# A nanobody on the helical face of NRD1

A glutamate stands out on this helical face of the CID domain of Saccharomyces cerevisiae NRD1, its charge right beside a patch of leucine, valine and tyrosine. Every structure and change in binding described here is computed rather than measured.

Target sequence: MQQDDDFQNFVATLESFKDLKSGISGSRIKKLTTYALDHIDIESKIISLIIDYSRLCPDSHKLGSLYIIDSIGRAYLDETRSNSNSSSNKPGTCAHAINTLGEVIQELLSDAIAKSNQDHKEKIRMLLDIWDRSGLFQKSYLNAIRSKCFAMD

Starting nanobody: QVQLQESGGGLVQAGGSLRLSCTTSGFTIGFLSLSWFRQAPGEEREFVGRILAYDDSTRYADSVKGRFTISRDNAKNTFYLQMNSLKTEDTAVYYCAAKRFLEKGLYWGQGTQVTVSS

Co-folded model of the target and the binder:
């Protein structure tokens, strides 16, 4: 009903990144993140959509797709740490959203690294360091990507 | 390429039931929603209902709420419109339409005629 209309606006905002030459807009990422924090109860739809964006976006936009995941993912992580009452890993929780992202992040990273130019690959490598410091994803996941995609050459 | 084909239309008496099917092909990742529309003779095409692909949530026009139900069978790539307690004003050509993420516009089927006799 009203929530369906709001979600369609989220979809439209996400689709609008395709029209950006760089595939990156800080203001649009902030808009998406604010929506995600205001609608945690539908996190599964939000997370599924940003995962699909990362899979389907043009090669040039893969870095931007990871920045969207980073912004929403870290915002949800912060939410779990600010809320001292129990977090559930049930659908409709930030913990569930982070677990969903964790299940696919190696796939999404491998895809983005393979399809990105050298400048964007370096920025993806820097993003892995941000995720290590924040604890958004398990270190073993990130280290597997480092070994596979950024091995000493 | 996405293709949609409706089936299951026909003649039914008022108060009766009918189930329409929309078979999809070429569907891949990025399928956002499947909607049903209808168009009576001399009328504009009107929204009937929608199912979101991401969570199967549904929304219906007020004129059909409580009587019509949208469902899906992913194994058959098929969506259904179950129409119960049919009225003569439900007589129309029924269309399914699909929205793909990152694409503008809708993919339309050819339509199937439903005629409700009193």

Residues are numbered sequentially along each chain, without an antibody numbering scheme. That glutamate, target Glu15, starts out in a salt bridge with Lys99 of the binder's CDR3, while binder Phe101 and Leu102 cover the neighbouring patch. In CDR2, Tyr54 hydrogen-bonds to target Asp52 and Asp55 pairs with target Lys45. CDR1 makes contact through Ile29 and Leu32.

## CDR1 and the flank of CDR2

Phe31Leu, in CDR1, scores above the starting design and becomes the current lead. The phenylalanine has no consistent contact with the target, whereas the leucine rests against target Asp52. CDR2 adjusts too: its Asp55 trades the salt bridge to target Lys45 for contacts with Phe7 and Gln8, and binder Leu52 also reaches that glutamine. Although binder Ile29 leaves target Leu56, the smaller side chain may let both loops settle better.

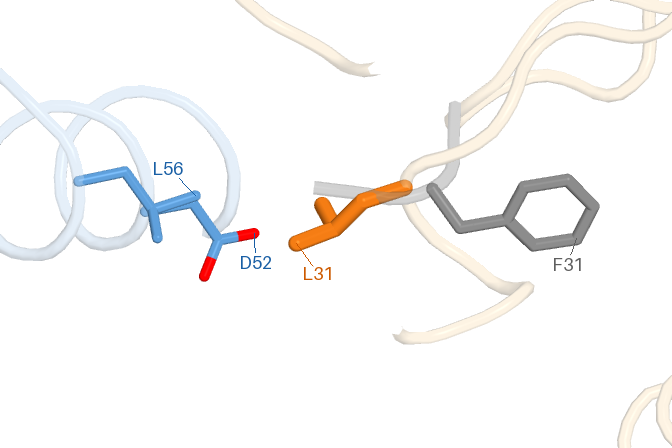
Phe31Leu beside target Asp52 and Leu56, with the old side chain gray, the new one orange and target residues blue. These views use one predicted model apiece and draw its polar contacts as dashes; a bond that most other predictions lack is treated as absent in the text.

Ser57Lys, in CDR2, is predicted to be slightly helpful and is carried forward. The serine only grazes target Gln8, and the lysine just brushes Met1 and Asp4 at the target's N terminus. That segment is rich in aspartate, so the small gain may come from loose electrostatic attraction.

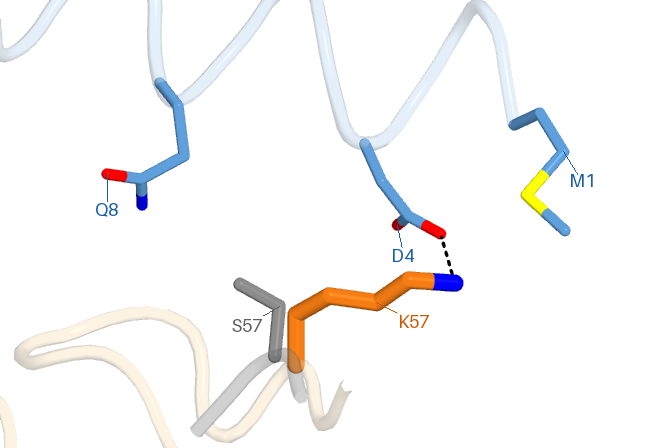
Ser57Lys with target Met1, Asp4 and Gln8.

With Phe27Trp, in CDR1, predicted affinity is lower, so the phenylalanine stays. In the current lead it lies against target Leu56, and tryptophan does the same. The larger ring finds no new partner, but the contacts do not explain why it fares worse.

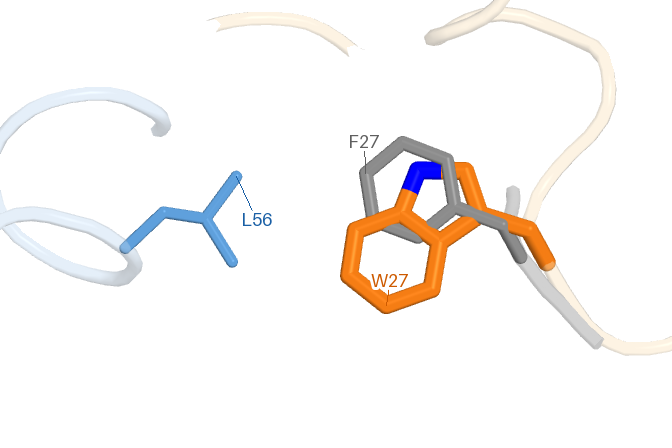
Phe27Trp beside target Leu56.

Lys57His scores below the current lead and is dropped. Histidine sits more firmly against target Asp4 than lysine does, and binder Arg59 gains a salt bridge to target Asp5, while binder Lys104 loses one to target Asp19. Histidine is mostly neutral, as serine is uncharged, which suggests that positive charge matters more here than close packing.

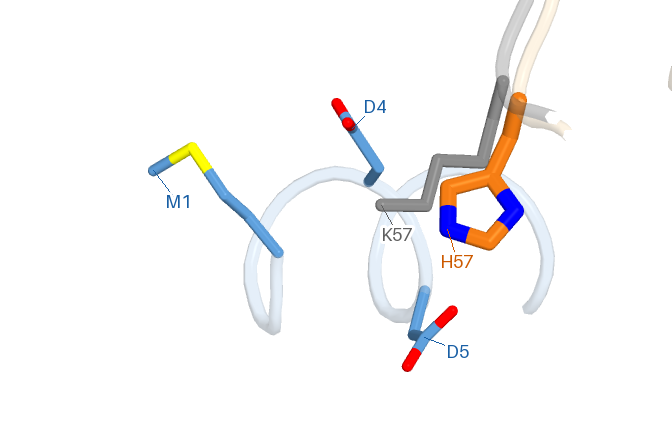
Lys57His with target Met1, Asp4 and Asp5.

## The tip of CDR2

Predicted affinity is far lower with Tyr54Ser. In the current lead, the tyrosine lies against target Phe7, Ser48 and Leu49 and hydrogen-bonds to Asp52. Serine touches target Lys45 instead, the nanobody shifts, and CDR2 loses contacts with target Gln8. The ring probably seats the loop on the hydrophobic surface, and the tyrosine is retained.

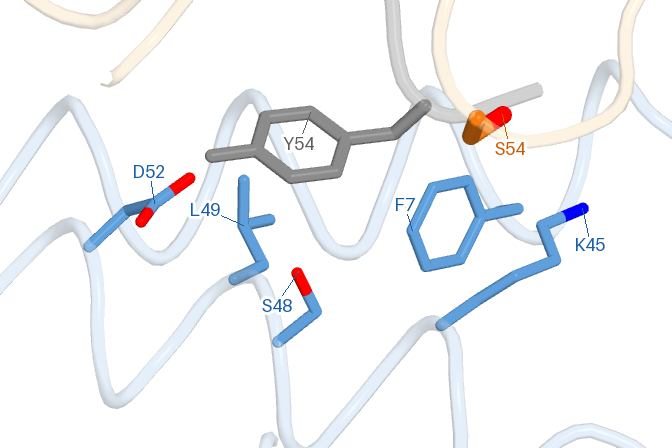
Tyr54Ser with target Phe7, Lys45, Ser48, Leu49 and Asp52.

Next door, Asp55His scores far below the current lead and is discarded. Both side chains touch target Phe7 and hydrogen-bond to Gln8, and histidine even removes a negative charge close to target Asp4. Binder Leu31 does come away from target Asp52, but other contacts are gained, so the size of the penalty has no clear explanation.

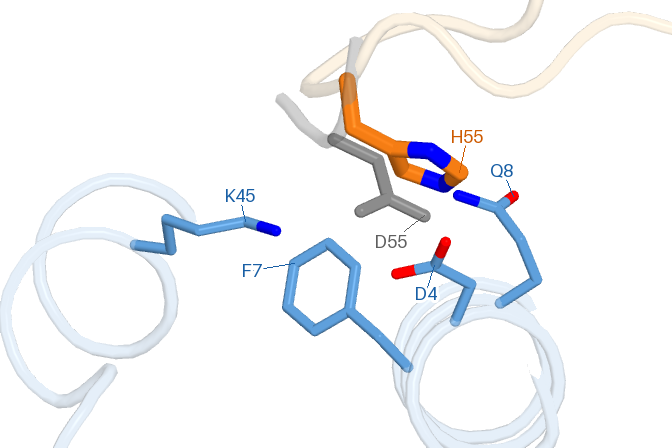
Asp55His with target Asp4, Phe7, Gln8 and Lys45.

Tyr54Phe is predicted to be harmless, though with no gain the current lead keeps its tyrosine. Phenylalanine stays on target Phe7 and Leu49, exchanges Ser48 for Val11, and cannot hydrogen-bond to Asp52. The hydroxyl therefore looks dispensable as long as the ring remains.

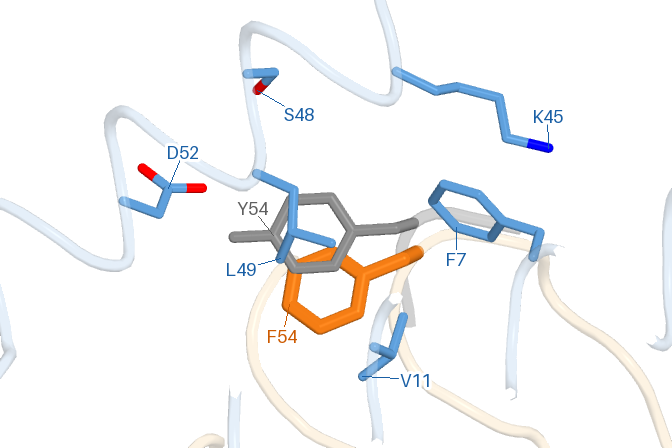
Tyr54Phe with target Phe7, Val11, Ser48, Leu49 and Asp52.

The Tyr54Trp design has far lower predicted affinity and is set aside. Tryptophan touches target Phe7, Gln8 and Val11, and hydrogen-bonds to Asp5 and, through backbone, to Lys45. However, it gives up target Leu49 and Asp52, and binder Leu52 and Asp55 lose their packing and hydrogen bond, respectively, with target Gln8. The indole seems too bulky to sit where tyrosine does, and its new contacts do not compensate.

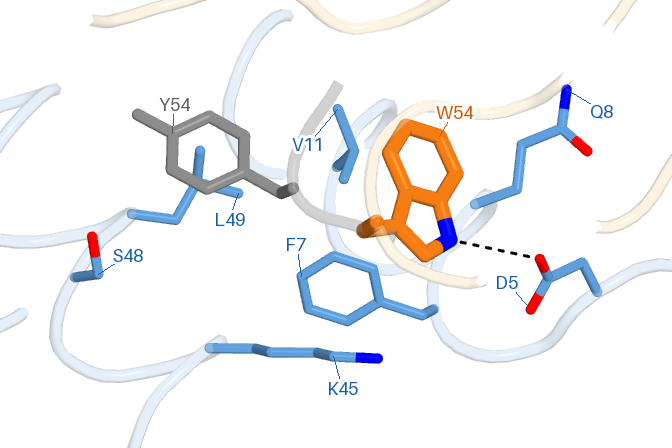
Tyr54Trp with target Asp5, Phe7, Gln8, Val11, Lys45 and Leu49.

Tyr54Ile is predicted to be very harmful, so tyrosine again stays. Isoleucine keeps target Phe7 and picks up Lys45 but loses Ser48, Leu49 and Asp52, and the nanobody moves, as it does with serine. Hydrophobicity alone appears insufficient: a short, branched side chain probably cannot span the surface that a flat ring covers.

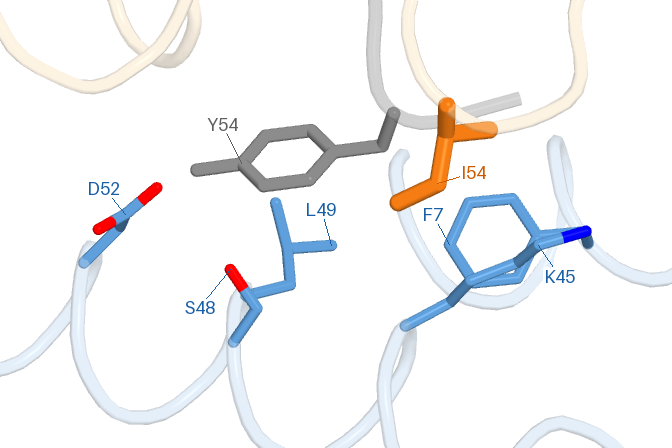
Tyr54Ile with target Phe7, Lys45, Ser48, Leu49 and Asp52.

## CDR3 against the helices

Leu102Tyr scores far below the current lead and is not kept. The leucine nestles against target Glu15, Tyr53 and Leu56, with backbone hydrogen bonds to Glu15 and Lys18. With tyrosine, the nanobody cannot be placed reliably, so there are no new contacts to interpret. One possibility is that the longer, rigid side chain cannot fit while the backbone stays within bonding distance.

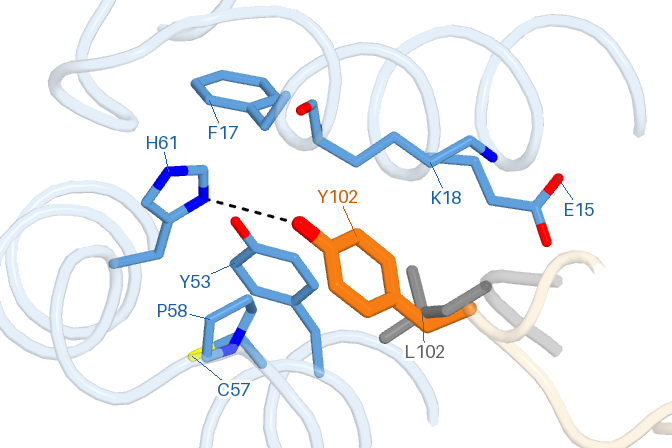
Leu102Tyr with target Glu15, Lys18, Tyr53 and their neighbours.

For Phe101Ser, predicted affinity is far lower, and the current lead stands. The phenylalanine spans target Glu15, Leu49 and Tyr53, reaching both helical stretches of the site. The modelled position of the serine design is too uncertain to read, but a small polar group would presumably leave that largely nonpolar surface uncovered.

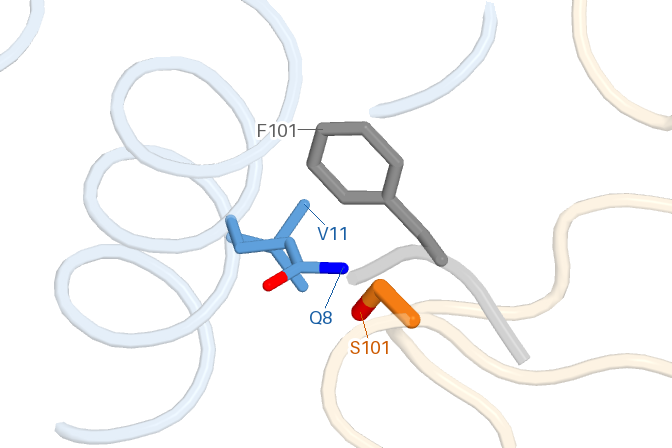
Phe101Ser with target Gln8 and Val11, the old binder superimposed on the new pose.

## Around target Gln8 and Leu49

Leu52Glu, in the binder's CDR2, scores slightly above the current lead and takes its place, with Leu31 and Lys57 retained. Leucine and glutamate both lean on target Gln8, so the contacts offer no clear reason for the gain. A polar side chain may simply be a better neighbour for the glutamine.

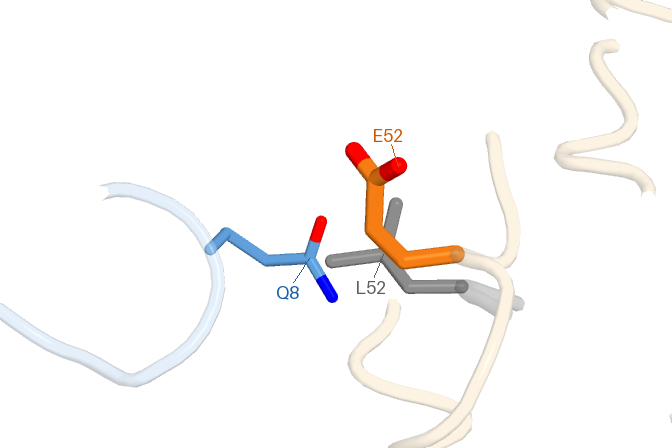
Binder Leu52Glu beside target Gln8.

On this background, Tyr54His is predicted to be harmful and is dropped. Tyrosine here touches target Phe7, Leu49 and Asp52; histidine keeps the first two, adds Val11 and loses the hydrogen bond to Asp52. Phenylalanine makes the same contacts without penalty, so the smaller, more polar ring is a likelier cause than the missing bond. Binder Asp55 also comes close to target Asp6, which may add repulsion.

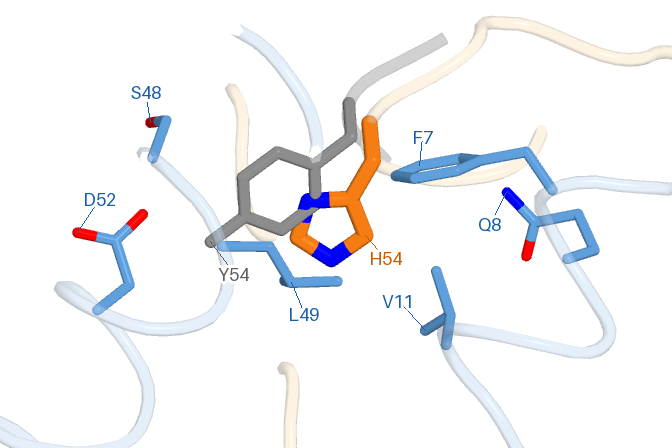
Tyr54His with target Phe7, Val11, Leu49 and Asp52.

Phe101Tyr, in CDR3, scores far below the current lead, which keeps its phenylalanine. The ring still meets target Glu15, Leu49, Asp52 and Tyr53 but loses Val11. Over in CDR2, Ala53 loses its backbone hydrogen bond to target Gln8, and Asp55 stops packing against that residue and approaches target Asp5. The added hydroxyl may be hard to accommodate, with effects that spread to the adjacent loop.

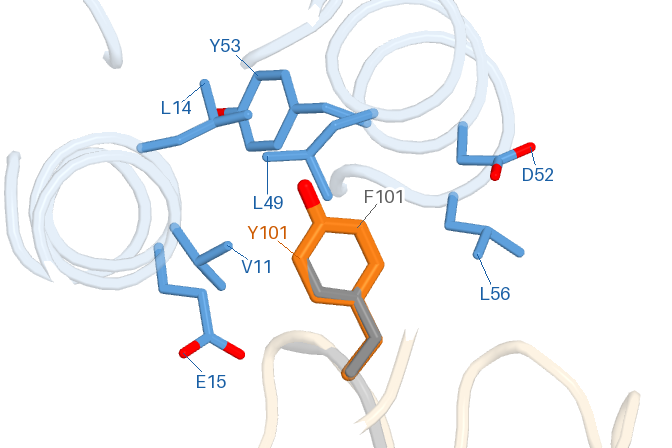
Phe101Tyr with target Val11, Glu15, Leu49, Asp52 and Tyr53.

## The interface as a whole

The best design overall is Phe31Leu/Leu52Glu/Ser57Lys. It scores far above the starting nanobody, and its interface is predicted with moderate confidence.

Final sequence: QVQLQESGGGLVQAGGSLRLSCTTSGFTIGLLSLSWFRQAPGEEREFVGRIEAYDDKTRYADSVKGRFTISRDNAKNTFYLQMNSLKTEDTAVYYCAAKRFLEKGLYWGQGTQVTVSS

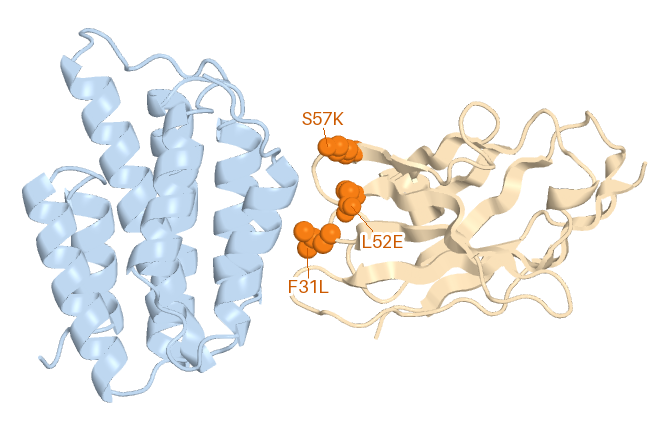
The whole final complex, with the target pale blue, the binder pale orange and the Phe31Leu/Leu52Glu/Ser57Lys side chains as orange spheres.

The predictions favor a binder that sets two aromatic rings against target Leu49. Binder position 54 prefers a single six-membered ring, tyrosine or phenylalanine, that also reaches target Phe7. Position 101 is stricter, accepting neither serine nor tyrosine in place of phenylalanine. Beside it, binder Leu102 covers target Tyr53 and Leu56 and makes backbone hydrogen bonds to Glu15 and Lys18.

Around this core, the predictions favor binder Leu31 against target Asp52, and binder Asp55 and, slightly, Glu52 against target Gln8. Lysines suit the acidic residues: in the final model, binder Lys57, Lys99 and Lys104 pair with target Asp6, Glu15 and Asp19, respectively, though only Lys57 is tested by replacement.

The replacements to avoid in the binder are small, branched or oversized side chains at 54, histidine at 54, 55 or 57, tryptophan at 27, and tyrosine at 101 or 102. Shape appears to count for more than added contacts on this surface, where a hydroxyl that is optional on one ring is predicted to be very harmful on the other.